Side-chain changes in a minibinder against RNA pyrophosphohydrolase

A valine on one of the strands of RNA pyrophosphohydrolase marked the site, offering a nonpolar surface in a region otherwise rich in charged side chains. A helical minibinder of 67 residues was modelled against it. All structures and effects on binding described here came from computer prediction, with no laboratory measurement behind them.

Target sequence: MEEVKVVYALIKNVDYHILMVHNHEGHWSLPGGKVETDETLIEATIREVHEETGYLVEVGKLLAVNESKLTSRNHHALFFTFEAQVISGVEEIALPDEITNIEWVPIEIANSRMPYYREGIDKLY

Starting binder sequence: MKEYNLKNKEEVKELLRVLFEKFGYDPNDEELIEEIADTVVESADSLSMEAIEELVKEMVKYKEENQ

Predicted structure:
């Protein structure tokens, strides 16, 4: 069974709002995506944030790992959530085929959109 | 067979030292082990042993490429 690795970036601004992206399927998430062949988790995180939001980030520590394993579907995914900080760039939807909106939201909104972190996003950092 | 309480950071660090030895990494790299242990404790309810092994491999790879 081949594992799929997915990365997410937890990015805060000075108001402690969380950067989120909205996809064409109608879901909000932290910026991120699948790790590509020959790519590290850190490289994937930097690439996905830049592609989706226009920001260049410095990746910090690993905050969480989550697993989704559905043996009946040959599905096994690991999700790695990294702390990250914007170092440059101008906010831009650079992949309009995939991303329909970018928003900085209070932690409460982020938690309601991604209820996958057991004690909430604010517990991760 | 030894069972590890993944909510107990010291037991997680012991498990990580065993995995570091198994994979040929330095089991005395306390800074890296501490960082991984923090992550495992925060995620423990959702992690299989396979996930922890992959996490170890990826974190060691990250450290080697960013030293």
């Amino acid at each position: 069974m081949e594992e799929v690795k997915v990365v997410y970036a937890l990015i805060k601004n000075v108001d402690y709002h969380i950067l989120m992206v909205h996809n064409h399927e109608g879901h909000w998430s932290l910026p991120g995506g699948k790790v590509e062949t020959d790519e590290t988790l850190i490289e994937a995180t930097i690439r996905e944030v830049h592609e989706e939001t226009g920001y260049l980030v410095e990746v910090g520590k690993l905050l969480a790992v989550n697993e989704s394993k559905l043996t009946s579907r040959n599905h096994h995914a690991l999700f790695f959530t990294f702390e990250a900080q914007v170092i440059s760039g101008v906010e831009e939807i650079a992949l309009p085929d995939e991303i329909t909106n970018i928003e900085w939201v209070p932690i409460e909104i982020a938690n309601s959109r991604m209820p996958y972190y057991r004690e909430g996003i604010d517990k991760l950092y | 067979m030894k069972e590890y309480n993944l909510k107990n950071k010291e037991e997680v660090k012991e498990l990580l030292r065993v995995l570091f030895e198994k994979f040929g990494y330095d089991p005395n790299d306390e800074e890296l082990i501490e960082e991984i242990a923090d992550t495992v404790v925060e995620s423990a309810d959702s992690l299989s042993m396979e996930a922890i092994e992959e996490l170890v491999k990826e974190m060691v790879k990250y450290k080697e490429e960013n030293q």

At the start, the binder's second helix and the loop after it lay along target Leu62, Ala64, Val65 and Glu67. Its third helix crossed the strands bearing target Glu3, Lys5, Leu78 and Phe80 and reached the target helix holding Leu41, Ile42 and Glu43. Each mutant was compared with its parent, the best design up to that point.

1. Taken alone, changing binder Thr39 to Glu was predicted to loosen binding. From the second helix, the threonine had hydrogen bonded to the backbone of target Leu62 and rested against Leu62 and Ala64. The mutant could not be placed reliably, perhaps because a longer, charged side chain fitted poorly on that nonpolar patch. Thr39 stayed.

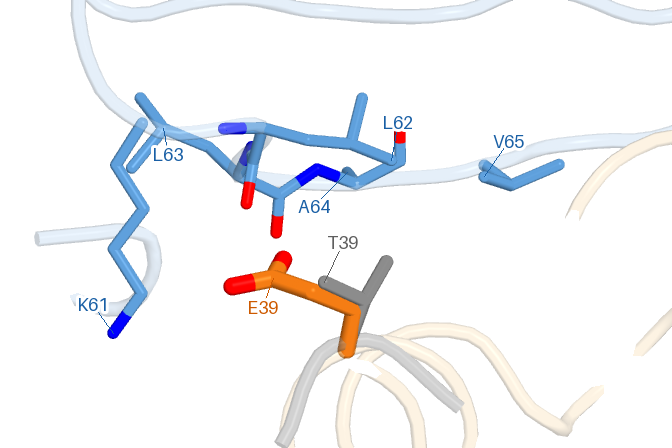
Binder Thr39 (gray) to Glu (orange), with target residues including Leu62 and Ala64 in blue. The close-ups each come from a single predicted structure, whose polar contacts are dashed; some don't hold up in repeat predictions, and the text doesn't count them.

2. With Leu47 changed to Ser, the binder was expected to hold the target less firmly. This loop leucine had covered target Val65, and without it the binding position became uncertain. A small polar serine probably could not replace that hydrophobic contact, and the parent was kept.

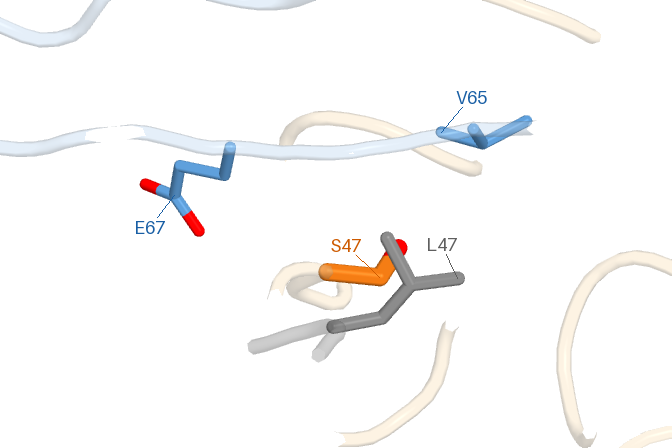
Binder Leu47 to Ser, with target Val65 and Glu67.

3. When binder Glu54 became Trp, predicted affinity stayed about where it was. In the third helix, the glutamate had touched target Lys5 and Leu78 and formed a salt bridge with Lys5, while lying near the like charge of Glu3. Tryptophan spread over target Glu3, Lys5, His76 and Leu78. Broader packing and relief from repulsion may have just offset the lost bridge, and the change was not kept.

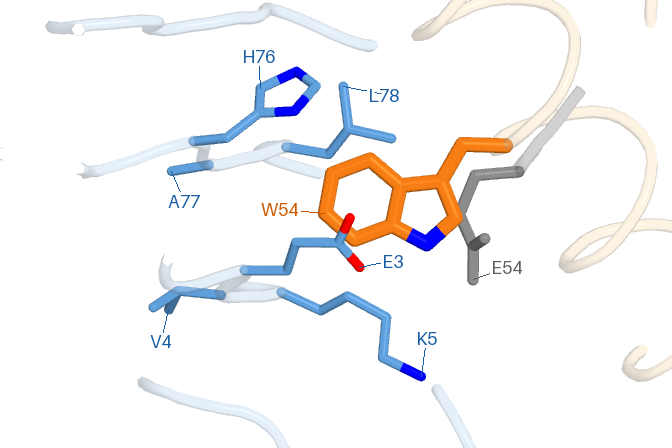
Binder Glu54 to Trp, with target Glu3, Lys5, His76 and Leu78.

4. Changing binder Glu50 to Asp seemed not to matter for modelled binding. This third-helix glutamate had formed a salt bridge with target Lys69, whereas the shorter aspartate made no lasting contact. The bridge therefore appeared to be worth little, as is common for charge pairs exposed to water. The parent stood.

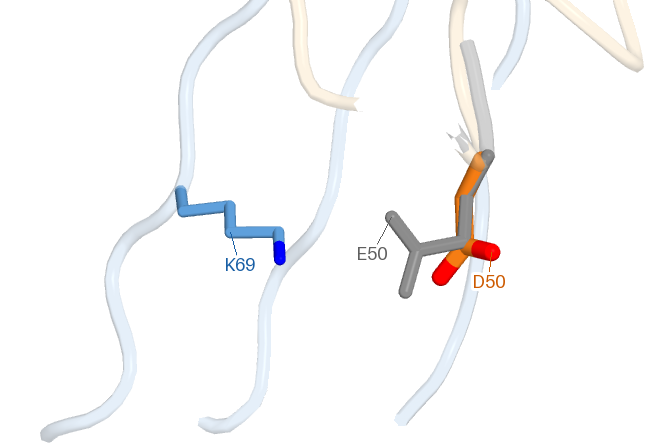
Binder Glu50 to Asp, with target Lys69.

5. On its own, binder Glu30 to Tyr gave a mutant predicted to bind about as tightly as the parent. Neither residue at this second-helix position kept in touch with the target. Elsewhere, binder Glu65 gained a hydrogen bond and packing with target Thr40, to no evident benefit. Glu30 was retained.

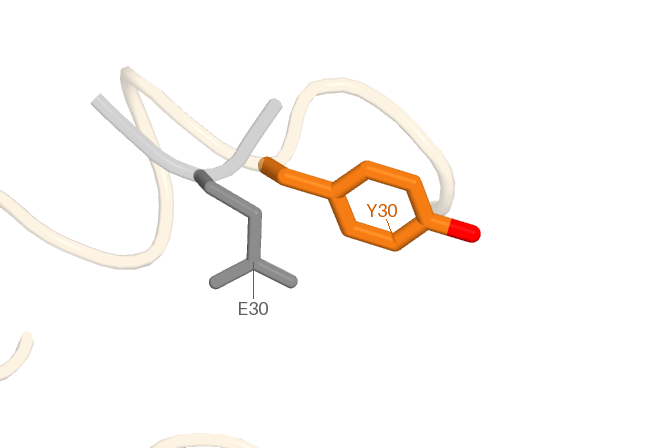
Binder Glu30 to Tyr, with no target residue near enough to be drawn.

6. With Lys7 changed to Gly, the modelled binder held on about as firmly as before. The loop lysine had sat near target Arg118, another positive charge, and glycine had no consistent partner. Any repulsion there was apparently mild, and the change was not carried forward.

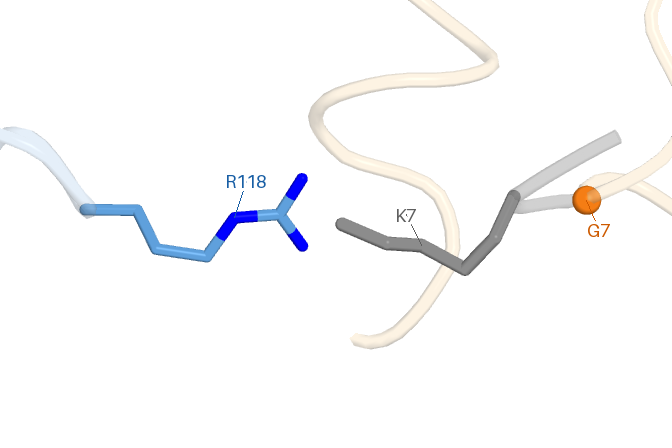
Binder Lys7 to Gly, with target Arg118.

7. When binder Ser48 became Arg, computed affinity decreased. This loop serine had hydrogen bonded to target Glu67 through both backbone and side chain. Although arginine can pair with glutamate, no dependable arrangement of the complex emerged, suggesting that the loop needed a short residue to approach Glu67. Ser48 remained.

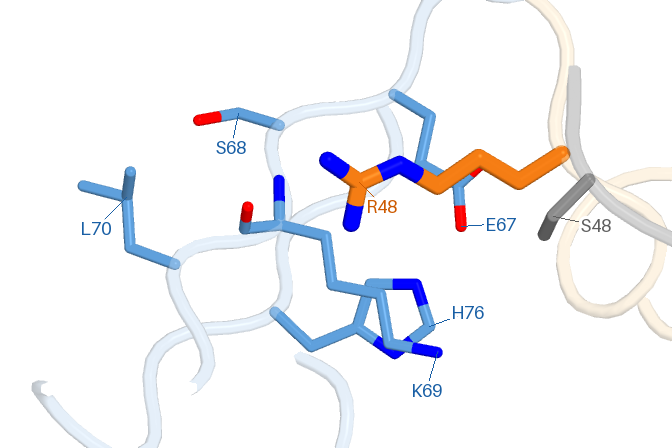
Binder Ser48 to Arg, laid onto the parent's pose, with target Glu67, Ser68, Lys69 and His76.

8. Binder Glu58 to Phe seemed to hurt predicted binding. From the third helix, the glutamate had lain against target Lys5 and Leu41 and made a salt bridge with Lys5. The mutant's placement was unclear, so the cost could have come from the missing charge, the bulky ring or both. It was set aside.

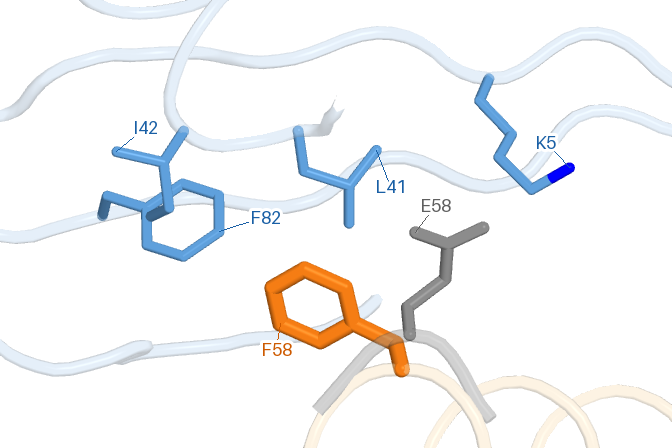
Binder Glu58 to Phe, with target Lys5, Leu41, Ile42 and Phe82.

9. Taken alone, binder Glu50 to Tyr was predicted to tighten binding. The salt bridge to target Lys69 gave way to a ring lying against target Glu3, His76 and Leu78, with a hydrogen bond to Glu3. Binder Glu54 also ceased to sit near the like charge of target Glu3. Since the aspartate mutant had lost the bridge without apparent cost, tyrosine seemed to have traded a dispensable contact for useful packing. This mutant became the parent.

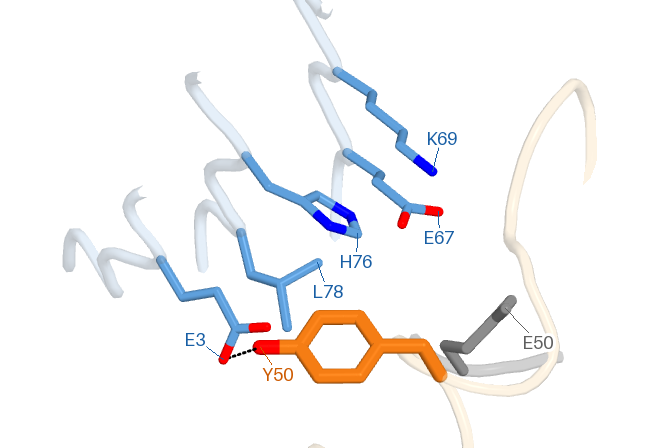
Binder Glu50 to Tyr, with target Glu3, Lys69, His76 and Leu78.

10. With Leu47 changed to Lys, the binder's predicted hold was far weaker. The leucine had again been resting on target Val65, and the mutant found no well-defined position. Together with the serine result, this suggested that the valine called for a hydrophobic partner, for which a long chain with a charged tip was no substitute. Leu47 stayed.

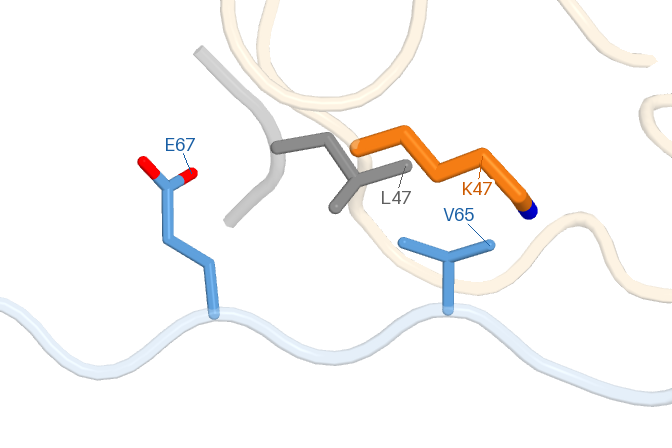
Binder Leu47 to Lys, with target Val65 and Glu67.

11. When binder Ser43 became Leu, expected affinity increased. The second-helix serine had touched target Val65 and hydrogen bonded to its backbone. Leucine instead settled on target Leu62 and Ala64, and the binder shifted, with its Thr39 losing its contacts to those same residues. Binder Glu42 gained a salt bridge with target Lys61, the binder's own Lys61 gained a hydrogen bond to the backbone of target Glu39, and binder Glu54 came back near target Glu3. Better hydrophobic cover plausibly helped, though its share could not be separated from that of the shift. Leu43 joined Tyr50 in the parent.

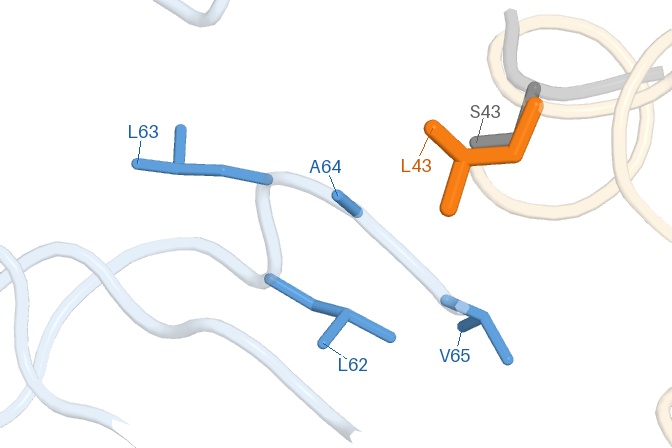
Binder Ser43 to Leu, with the old binder laid onto the new pose beside target Leu62, Ala64 and Val65.

12. Binder Lys61 to Asn appeared to hurt modelled binding badly. The third-helix lysine had hydrogen bonded to the backbone of target Glu39 and leaned on Thr40, both in a loop. Asparagine only grazed Thr40 and was probably too short to reach the backbone. The parent was unchanged.

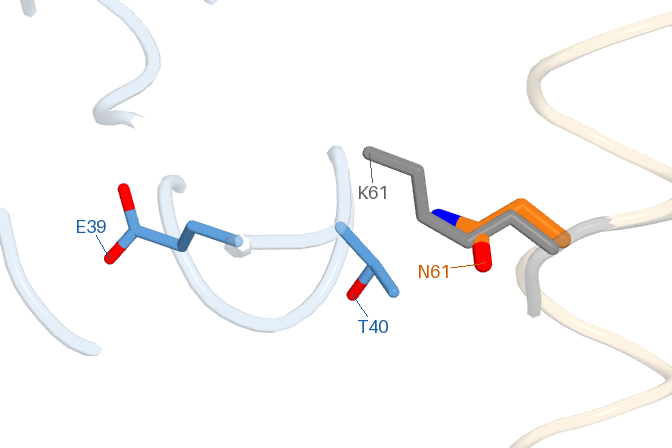
Binder Lys61 to Asn, with target Glu39 and Thr40.

13. By itself, binder Lys61 to Ser was predicted to make binding far looser. Serine likewise lost the bond to target Glu39 and scarcely met Thr40. Both replacements could donate hydrogen bonds, so the lysine's value seemed to lie in its reach, perhaps aided by its charge. It was kept.

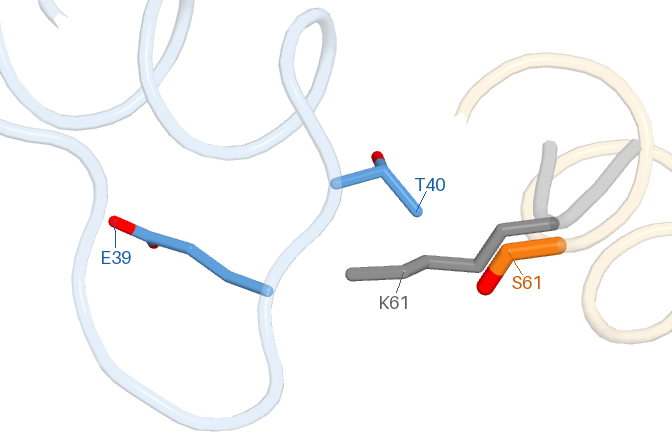
Binder Lys61 to Ser, with target Glu39 and Thr40.

14. With Ser48 changed to Arg, now alongside Tyr50 and Leu43, the binder was computed to hold the target far less firmly. The serine still hydrogen bonded to target Glu67 in this parent, and the mutant again lacked a trustworthy placement. The preference for serine had evidently survived the binder's shift, and the parent stood.

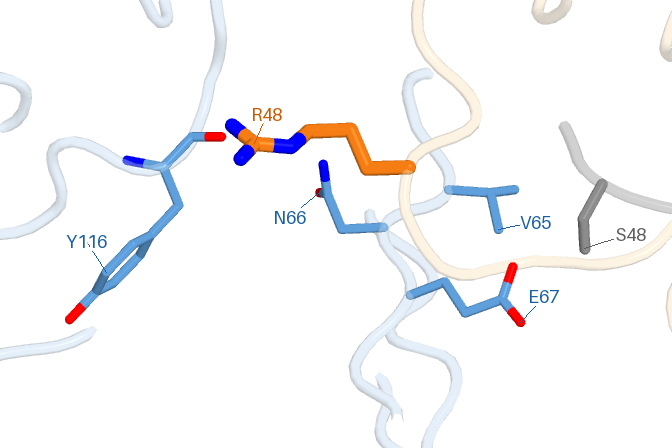
Binder Ser48 to Arg, laid onto the parent's pose, with target Val65, Asn66, Glu67 and Tyr116.

15. When binder Ser48 became Tyr, predicted affinity fell steeply. Tyrosine retained a hydroxyl, the group serine had offered to target Glu67, but carried it on a large ring, and the complex became poorly defined. As with arginine, size was a likely obstacle. The mutant was dropped.

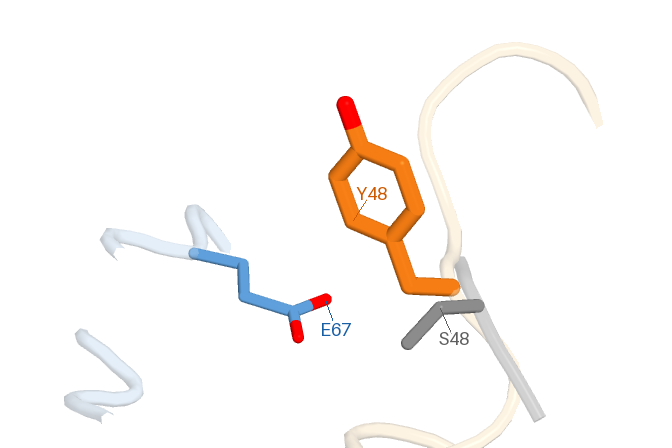
Binder Ser48 to Tyr, laid onto the parent's pose, with target Glu67.

16. Binder Glu65 to Lys seemed to help predicted binding greatly. Near the end of the third helix, the glutamate had faced the like charge of target Glu43. Lysine formed a salt bridge with that residue, hydrogen bonded to the backbone of target Asp38 and lay along Thr40. Turning repulsion into attraction at this acidic patch probably explained much of the gain. Lys65 was carried into the parent.

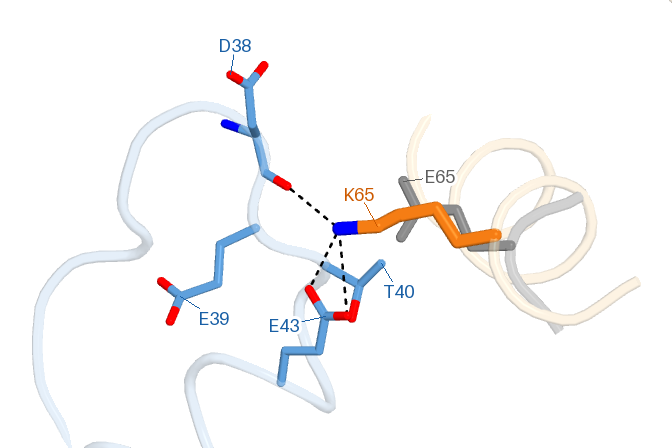
Binder Glu65 to Lys, with target Asp38, Glu39, Thr40 and Glu43.

17. Taken alone, binder Tyr50 to Lys was expected to weaken binding sharply. In this parent the ring lay against target Glu3, His76 and Leu78. Lysine still touched Glu3 and His76 and added a salt bridge with Glu3, but lost Leu78. The charge pair apparently could not make up for the ring's packing, and Tyr50 stayed.

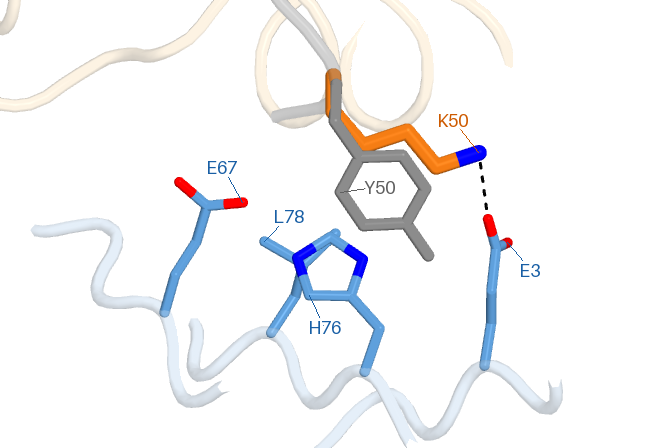
Binder Tyr50 to Lys, with target Glu3, His76 and Leu78.

18. With Tyr50 changed to Gln, the modelled binder held the target far less firmly. Glutamine hydrogen bonded to target Glu3, Lys69 and His76 and rested on His76, but gave up the packing against Glu3 and Leu78. Elsewhere, binder Lys65 gained packing with target Glu43, while binder Glu54 lost its packing with target Lys5. Of the residues tried at position 50, only tyrosine engaged target Leu78, suggesting that nonpolar cover counted for more here than added polar bonds. The parent was retained.

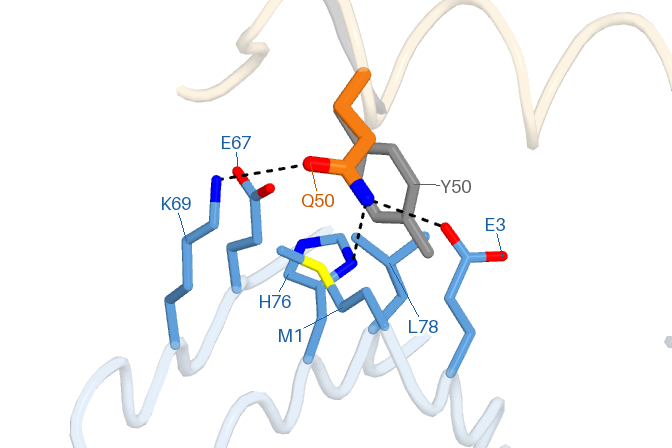
Binder Tyr50 to Gln, with target Glu3, Lys69, His76 and Leu78.

The best design of the series was mutant 16, which combined Glu50 to Tyr, Ser43 to Leu and Glu65 to Lys. It was predicted to bind far better than the start, and its interface was modelled with confidence.

Final binder sequence: MKEYNLKNKEEVKELLRVLFEKFGYDPNDEELIEEIADTVVELADSLSMYAIEELVKEMVKYKEKNQ

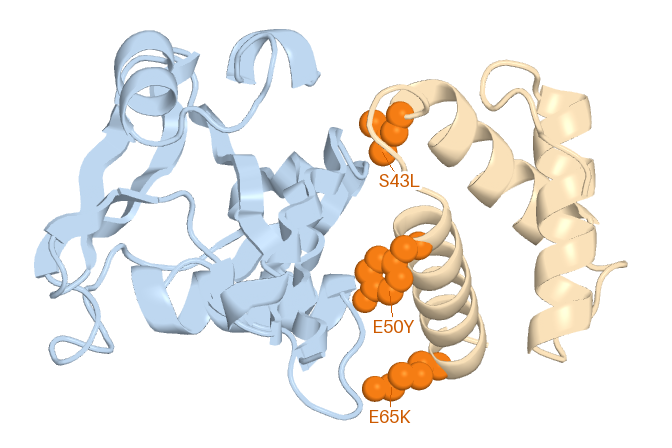
The whole final complex, with the target in pale blue, the binder in pale orange and the side chains that differ from the start as orange spheres.

Against this target, the predictions favored hydrophobic side chains over the strands and their edge: binder Leu43 on target Leu62, binder Leu47 on target Val65, and the ring of binder Tyr50 across target Glu3, His76 and Leu78. Among these, binder position 48 called for a small hydrogen-bonding residue facing target Glu67. Along the third helix, binder Glu54 and Glu58 paired with target Lys5, although position 54 also tolerated tryptophan. Binder Tyr62 lay on target Thr40 and Ile42 but was never varied. At the acidic patch, the predictions favored long, positive side chains at binder positions 61 and 65, able to reach the backbone of target Glu39 and Asp38 and, from 65, the charge of Glu43.

The binder choices they argued against were glutamate at 39 in the starting pose, polar or charged residues at 47, bulk at 48, flexible polar residues in place of the ring at 50, phenylalanine at 58, short side chains at 61 and a negative charge at 65.